# Editing a minibinder against a zinc-ribbon protein

The target was a zinc-ribbon domain containing protein from the Terrabacteria group.

Target sequence: MSFEDKNLTCRECSQTFVWTAGEQAFYAEKGLVNVPSRCPQCRASRRANGNSSNSSANAPRANRNENRVQHPVTCASCGKETTVPFVPKYDRPVYCSDCFDQQRAGLAR

Starting binder sequence: PPYFPGYRVMIEVDGNEMILRSRRRETLMMLQMRTAMIAADYLRMHGRPLSERAFRRLDWAVMNLGPGQEMRDRLDGNVIRISIEELPQ

Co-folded model of the target and the binder:
């Protein structure tokens, strides 16, 4: 089945943009159930907004950790403290990256 | 049809939202692995590939992410949001 470029309408700016045949093939191959809703310009604006806290003049680059929501958790395997980028549930175990990497190496066999 | 709770994943990468549903026999672990790969492959297709270290952090975070939770992280300058929800019956 071949794909052809399609025009879609951006939900944010209402501009028409192209959904390329290559991207359509990606969506089909991965089993994605939606279509893109934003044009490339609006996508670029969302990327640029990722640094909005740096609008202060002469801000140092040391504030990159302040833009991430990190939550402390204890590794269910080794007991070390680590952080995750989501609010943890106490009844769902979290494994630190070291234990996870060891487990993955065993699965790769 | 047989009653089976499934999952829906939302991936927001590079300002683009991608939605997937768990497949008929797909475990949460399989869905989590597929989710991380889709996000990384999307970035690669758009010329912003994740480094190996960044992908390992993404994969690790998603494998620890469960239903009813959402994550937001910045990896190699890319803001990535992923949420998993259990579908209603």
């Amino acid at each position: 089945m071949s794909f052809e470029d399609k025009n879609l309408t951006c939900r944010e700016c209402s501009q028409t943009f192209v959904w390329t045949a290559g991207e359509q093939a990606f969506y089909a191959e991965k089993g994605l159930v939606n279509v893109p809703s934003r044009c490339p310009q609006c996508r670029a604006s969302r990327r640029a907004n990722g640094n909005s806290s740096n609008s202060s003049a002469n801000a140092p680059r040391a504030n990159r950790n302040e833009n991430r929501v990190q939550h402390p958790v204890t590794c269910a395997s080794c007991g070390k403290e680590t952080t995750v980028p989501f609010v943890p549930k106490y009844d769902r175990p979290v494994y630190c990256s070291d234990c996870f990497d060891q487990q993955r190496a065993g699965l790769a066999r | 049809p047989p009653y089976f709770p499934g999952y829906r994943v939302m991936i927001e990468v590079d300002g683009n939202e991608m939605i997937l549903r768990s497949r008929r026999r797909e475990t949460l672990m399989m869905l989590q692995m597929r989710t991380a790969m889709i996000a990384a492959d999307y970035l690669r297709m758009h010329g912003r590939p994740l480094s190996e270290r960044a992908f390992r952090r993404l994969d690790w975070a998603v494998m620890n992410l469960g239903p009813g939770q959402e994550m937001r992280d910045r990896l190699d300058g890319n803001v990535i949001r992923i949420s998993i929800e259990e579908l209603p019956q």

All structures and binding effects described here came from computation, not measurement.

## The binder's third strand and its surroundings

Step 1. Under Q69M, predicted binding was about the same as for the starting design, which remained the template, the best design so far and the base for the next edit. In the binder's third strand, Gln69 had rested against target Phe86 and Lys89 and hydrogen-bonded to the backbone of target Val87. Methionine kept the packing but lacked the amide for that bond, which suggested that the bond contributed little.

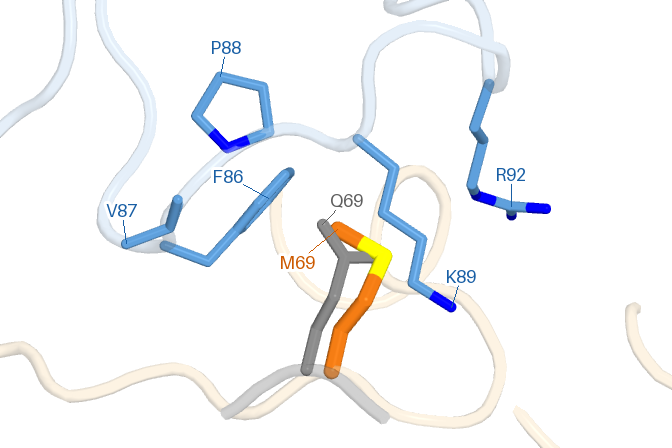
Q69M beside target Phe86, Val87 and Lys89, with the old side chain in gray, the new one in orange and target residues in blue. Dashes in these pictures mark polar contacts in a single prediction; a bond that most other predictions lack is treated as absent in the text.

Step 2. Under the D59E and Q69S variant, interaction with the target was predicted to be essentially unaffected, and neither edit was kept. In the binder's second helix, the longer Glu59 preserved the salt bridge to target Arg104 and the contact with target Phe100. Binder Ser69 lost the glutamine's packing and hydrogen bond, only grazing target Val87 and Lys89. A long side chain at binder position 69 appeared dispensable in this setting.

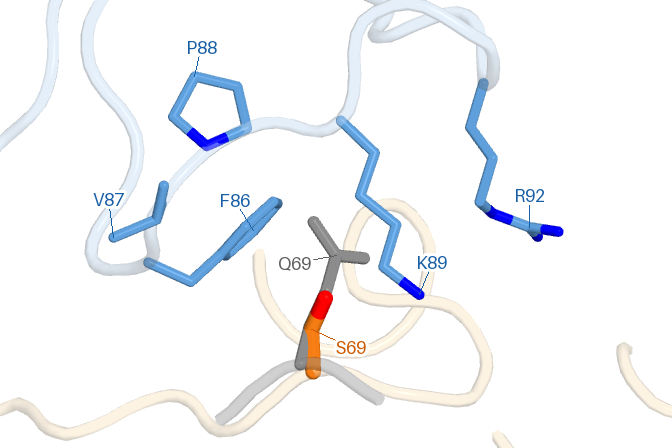
Q69S beside target Phe86, Val87 and Lys89.

Step 3. R23K, L28V and R74L together seemed to leave predicted affinity intact, so the template stood. All three original binder residues had only brushed the target. Binder Lys23 and Val28 made no lasting contact, while Leu74, in the third strand, settled against target Arg68 without evident benefit.

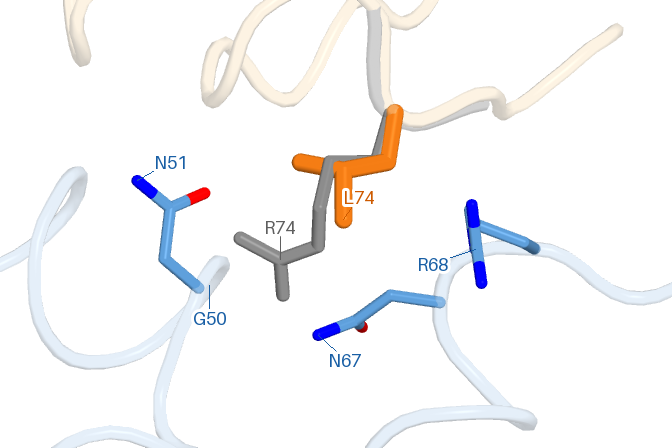
R74L near target Asn51, Asn67 and Arg68.

Step 4. After L20F and R72E, the modelled binder held on about as tightly as the template did, and both edits were dropped. Phe20, in the binder's second strand, lay against target Leu32 as leucine had. Binder Glu72 lost the main-chain hydrogen bond that Arg72 had made with target Pro85. Since that bond used no side-chain atoms, its loss probably reflected a small shift of the strand.

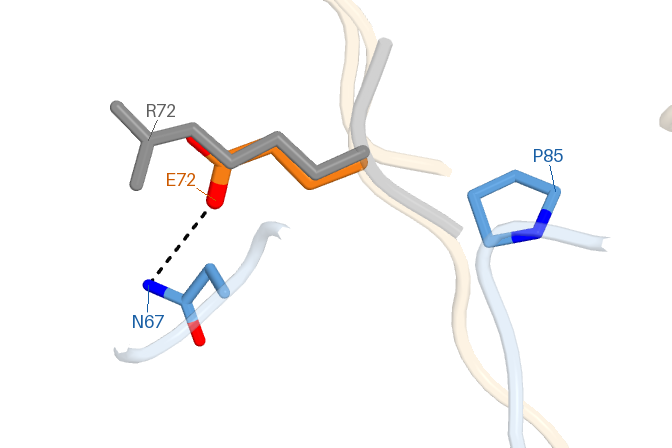
R72E near target Asn67 and Pro85.

Step 5. Under W60T and V79R, computed binding was largely unaffected, and the template was retained. Trp60, in the binder's second helix, had covered target Val84, Cys96, Ser97 and Phe100 and hydrogen-bonded to the backbone of target Tyr95. The much smaller threonine scarcely reached this surface. Meanwhile, binder Arg79 met target Gly50, and binder Arg56 gained a salt bridge to target Asp98. Such gains may have offset the missing indole ring, but neither edit was tried alone.

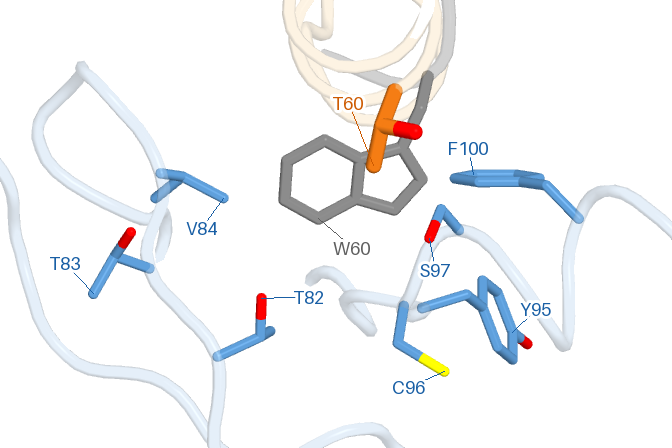
W60T among target Val84, Tyr95, Cys96, Ser97 and Phe100.

Step 6. With the D73E variant, the predicted interaction was neither favoured nor disfavoured, and the edit was set aside. Both acids at this third-strand position leaned on target Pro85. With the longer one, binder Met71 lost its contact with that proline and binder Arg72 its backbone hydrogen bond, a loss tolerated here as in step 4.

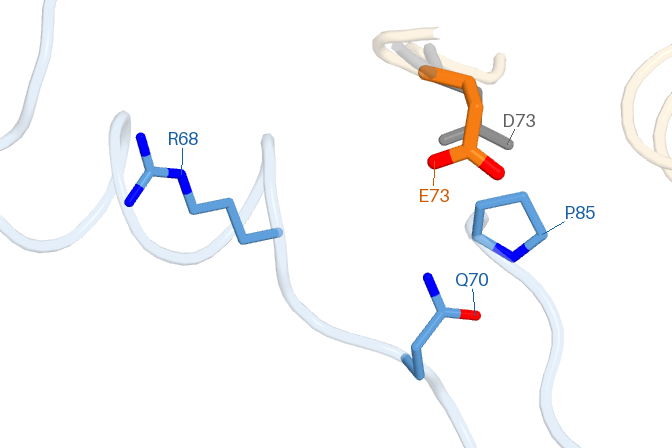
D73E near target Arg68, Gln70 and Pro85.

## The binder's helices and nearby positions

Step 7. G6R with M45F seemed to enhance predicted affinity, and this design became the template. Met45, in the binder's first helix, had touched only Phe26 of the facing target helix. Phenylalanine kept that contact and extended to target Gly22 and Glu23. Glycine leaves a helix surface open, so a flat ring could plausibly lie close there.

Binder loop position 6 had no stable contact before or after. Elsewhere, binder Met18 gained target Tyr27 as a partner, while binder Leu20 left target Leu32. The ring was the more visible explanation, but the paired edits could not be credited separately.

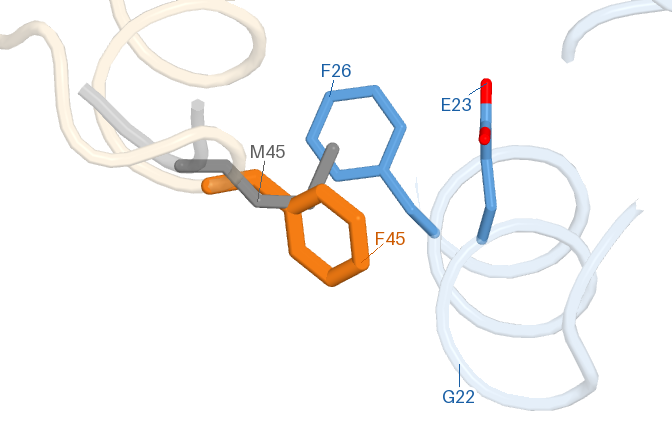
M45F beside target Gly22, Glu23 and Phe26.

Step 8. After N64Q, the binder was predicted to hold the target more tightly than the template did, and the edit was carried forward. Asn64, in the binder's second helix, had contacted target Phe86 and Val94 and hydrogen-bonded to the backbone of target Tyr95. Glutamine kept the bond and the Phe86 contact but exchanged Val94 for target Phe100, which binder Asp59 no longer touched. The extra methylene probably let the amide keep its partner while fitting better among the target's aromatic rings.

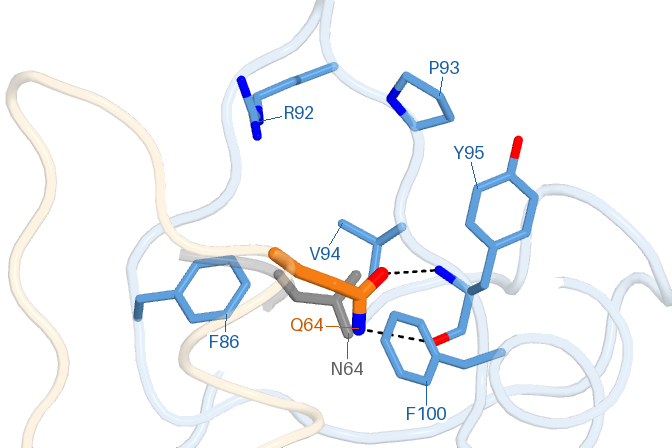
N64Q among target Phe86, Val94, Tyr95 and Phe100.

Step 9. Under V79I, modelled binding stayed about level, so valine remained. Val79, in the binder's fourth strand, had touched target Asn67, and isoleucine also reached target Gly50. An added methyl group probably had little to gain against a polar side chain and exposed backbone.

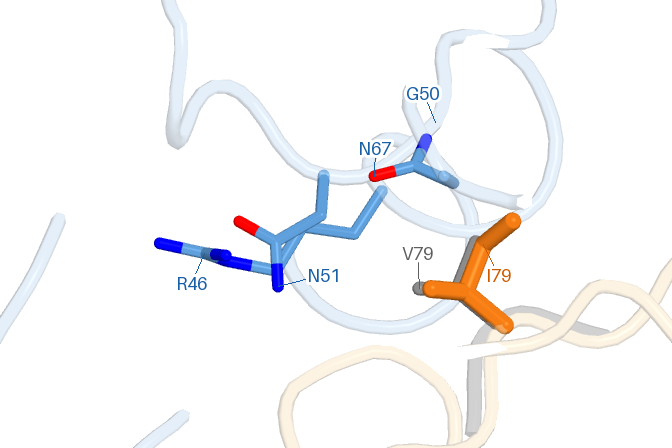
V79I near target Arg46, Gly50 and Asn67.

Step 10. Under the E52A variant, the interaction was expected to be much the same, and the template did not change. Position 52, in the binder's second helix, made no persistent target contact as either glutamate or alanine, so removing the charge broke nothing at the interface.

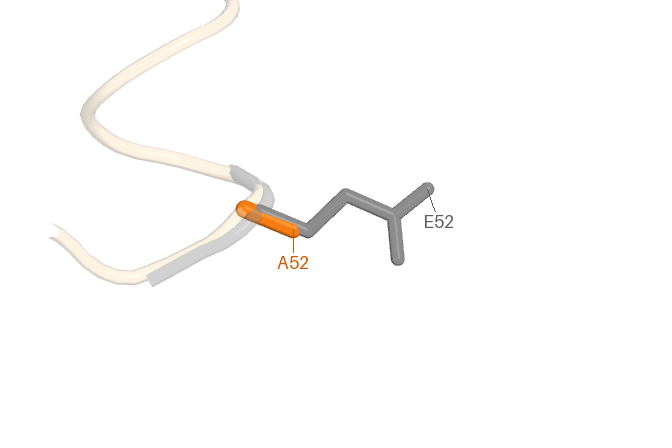
E52A, with no target residue close enough to be drawn.

Step 11. D41E appeared to leave computed affinity intact and was not adopted. In the binder's first helix, either acid lay against target Phe26 and Lys30 and formed a salt bridge with the lysine. That flexible partner could presumably accommodate both lengths.

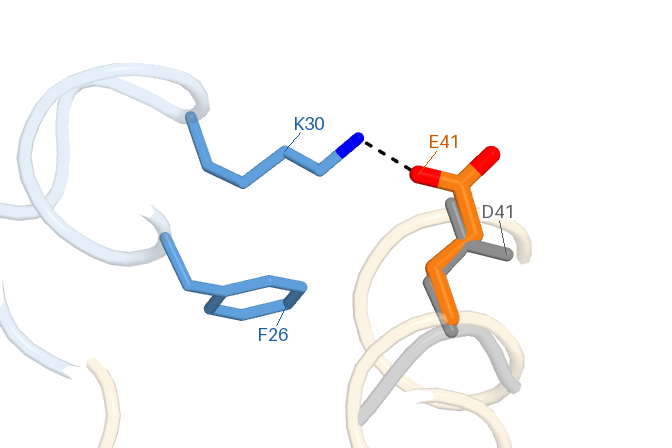
D41E beside target Phe26 and Lys30.

## The binder's loops and the target's charged and aromatic patches

Step 12. After P5R, E52A and Q69M, the modelled binder gripped the target more tightly than the template did, and all three edits entered the new template. Binder positions 5 and 52 stayed out of regular contact. Met69 gave up the binder's hydrogen bond to target Val87, kept target Lys89 and added target Phe86, which glutamine no longer touched in the outgoing template.

Methionine suits an aromatic neighbour, yet Q69M and E52A had each been neutral alone, Q69M on an earlier template. The gain could have come from P5R or from the combination, and the contacts did not settle which.

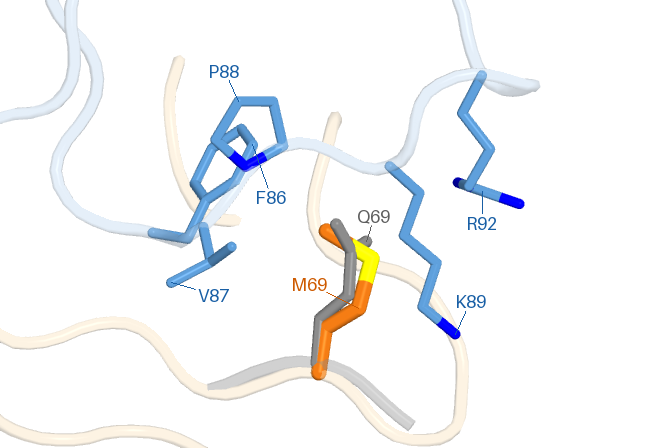
Q69M beside target Phe86, Val87 and Lys89.

Step 13. Under E12R, D14M and E70D, predicted binding was worse, and the edits were discarded. In the template, Glu12 of the binder's first strand had formed a salt bridge with target Arg38, and binder loop residue Asp14 another with target Arg47. Arg12 instead placed a positive charge near target Arg46, while Met14 touched Arg47 without pairing with its charge. Binder position 70 stayed marginal as either acid. Lost charge complementarity with this arginine-rich patch was the likeliest cause, though no edit was isolated.

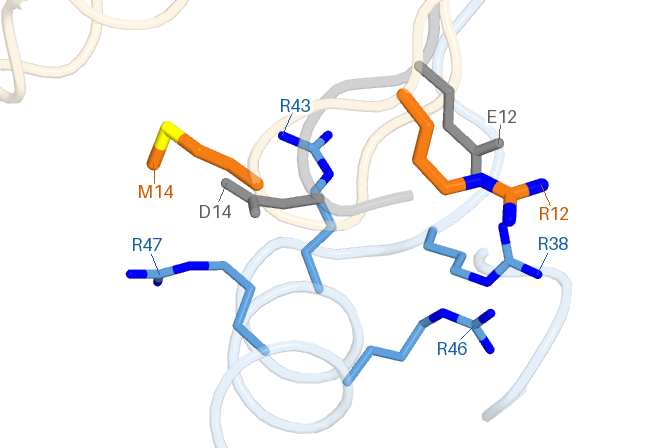
D14M and E12R facing target Arg38, Arg43, Arg46 and Arg47.

Step 14. With the A39T and V79I variant, the computed interaction was essentially unaffected, and the template stood. Position 39, in the binder's first helix, engaged the target in neither form. Binder Ile79 rested on target Arg46 and Asn67, whereas valine had only skimmed the surface in this template. As in step 9, more contact there brought no clear return.

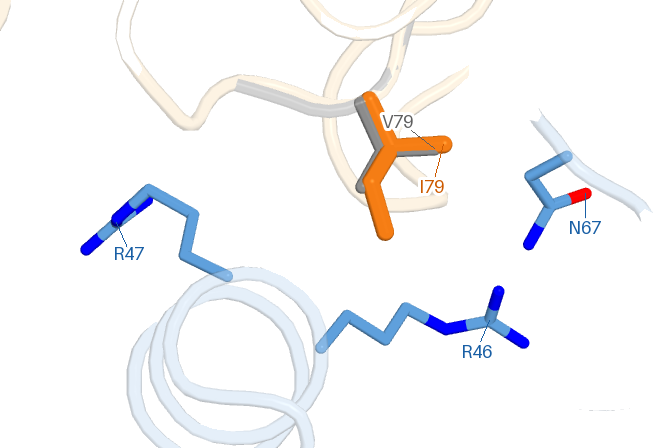
V79I near target Arg46, Arg47 and Asn67.

Step 15. F45G with D59Y seemed to leave predicted affinity intact, and neither was kept. Glycine removed the contacts of binder Phe45 with target Gly22, Glu23 and Phe26. Binder Tyr59 traded the salt bridge with target Arg104 for packing against that arginine and target Phe100. Either the new ring compensated for the lost one, or binder Phe45 mattered less than step 7 had suggested.

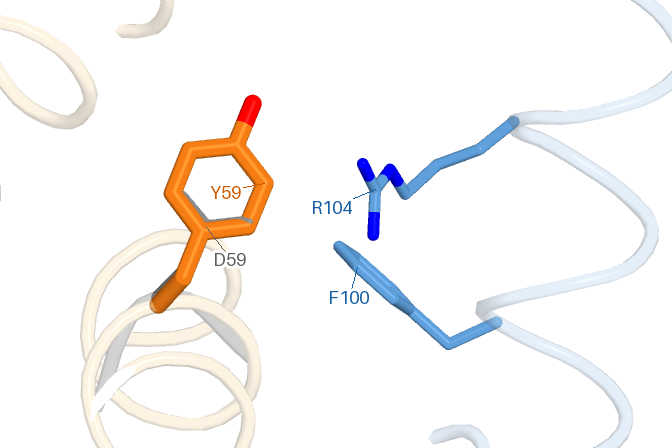
D59Y beside target Phe100 and Arg104.

Step 16. After P1N, the binder was expected to hold on about as tightly as the template did, and proline was retained. Neither residue at the binder's N-terminus made a sustained target contact. Binder Ile38 gained contact with target Leu32, and binder Trp60 with target Pro85, to no apparent effect.

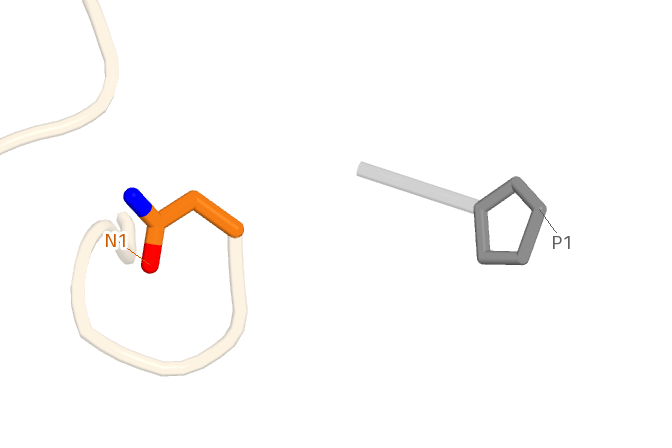
P1N, with the old binder laid onto the new pose and no target residue close enough to be drawn.

Step 17. Under Y42I, L65T and M69F, predicted binding was far worse, and the template was kept. In the binder's first helix, Ile42 still met target Phe26 but lacked the hydroxyl group for tyrosine's hydrogen bond to target Arg43. Binder loop residue Leu65 had rested on target Phe86, which the smaller, more polar threonine hardly reached. Binder Phe69 also left Phe86, lying against target Val87 and Lys89. Uncovering Phe86 and losing the hydrogen bond were both plausible causes, and their shares could not be separated.

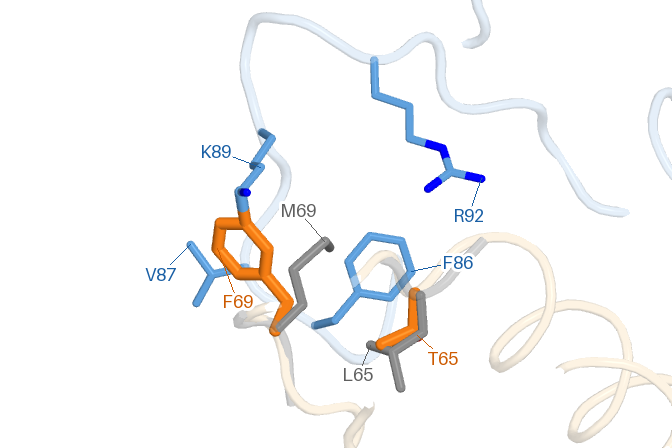
M69F and L65T around target Phe86, Val87 and Lys89.

Step 18. Under the D59W, Q64T and D73Q variant, the modelled interaction was strongly disfavoured, and the edits were rejected. Binder Trp59 lay against target Phe100 and Arg104 without the former salt bridge. Binder Thr64 still touched target Phe86 but lost the hydrogen bond to target Tyr95, probably for lack of reach. Binder Gln73 lost both the aspartate's salt bridge to target Arg68 and its contact with target Pro85.

Binder Arg57, Trp60 and Ala61 also lost contacts, suggesting a less well seated second helix. An aromatic residue at binder position 59 had been tolerated in step 15, which pointed tentatively toward the other two edits.

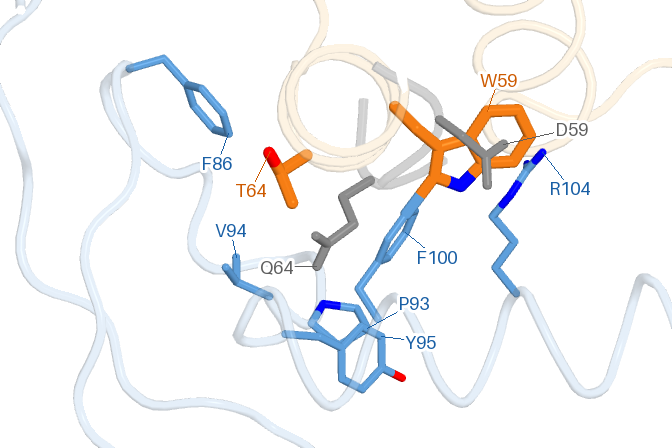
Q64T and D59W near target Phe86, Tyr95, Phe100 and Arg104.

## The whole interface

The best design was the template from step 12, carrying P5R, G6R, M45F, E52A, N64Q and Q69M. It was predicted to bind far better than the starting design, and its interface was modelled with confidence.

Final binder sequence: PPYFRRYRVMIEVDGNEMILRSRRRETLMMLQMRTAMIAADYLRFHGRPLSARAFRRLDWAVMQLGPGMEMRDRLDGNVIRISIEELPQ

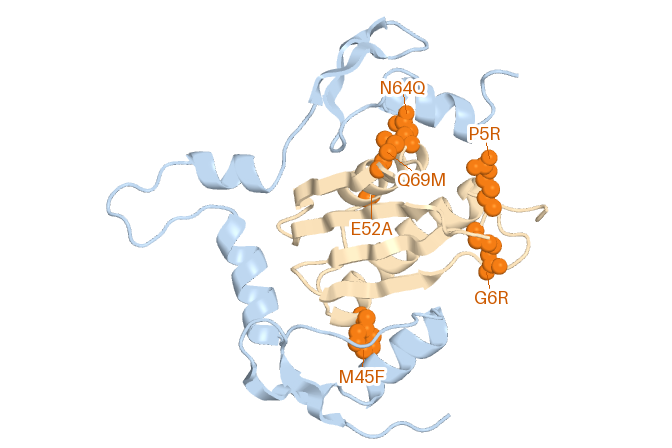
The final complex, with the target in pale blue, the binder in pale orange and side chains that differ from the start as orange spheres.

Around target Phe86, Tyr95 and Phe100, the predictions favoured nonpolar packing combined with a hydrogen bond to the target backbone. Glutamine at binder position 64 supplied both and was the only edit to help on its own. Binder Leu65 and Met69 added flexible, hydrophobic cover for Phe86. Binder Trp60 spanned the adjoining surface, although it proved replaceable in one paired change.

At the target's Arg38, Arg43, Arg46 and Arg47 cluster, the predictions favoured acids at binder positions 12 and 14 and a hydrogen-bonding tyrosine at 42. Either acid served at binder position 41 opposite target Lys30, and a ring at binder position 45 appeared to suit the surface by target Phe26 without being shown essential. Binder Ile19 paired its backbone with target Val33 but was never edited.

The changes to avoid, each seen only in combination, were replacing the binder's acids at 12 and 14 with positive or neutral residues, withdrawing packing from target Phe86, and removing the polar contacts of binder Tyr42, Gln64 and Asp73. Extra contact at binder positions 74 and 79 offered no clear predicted gain.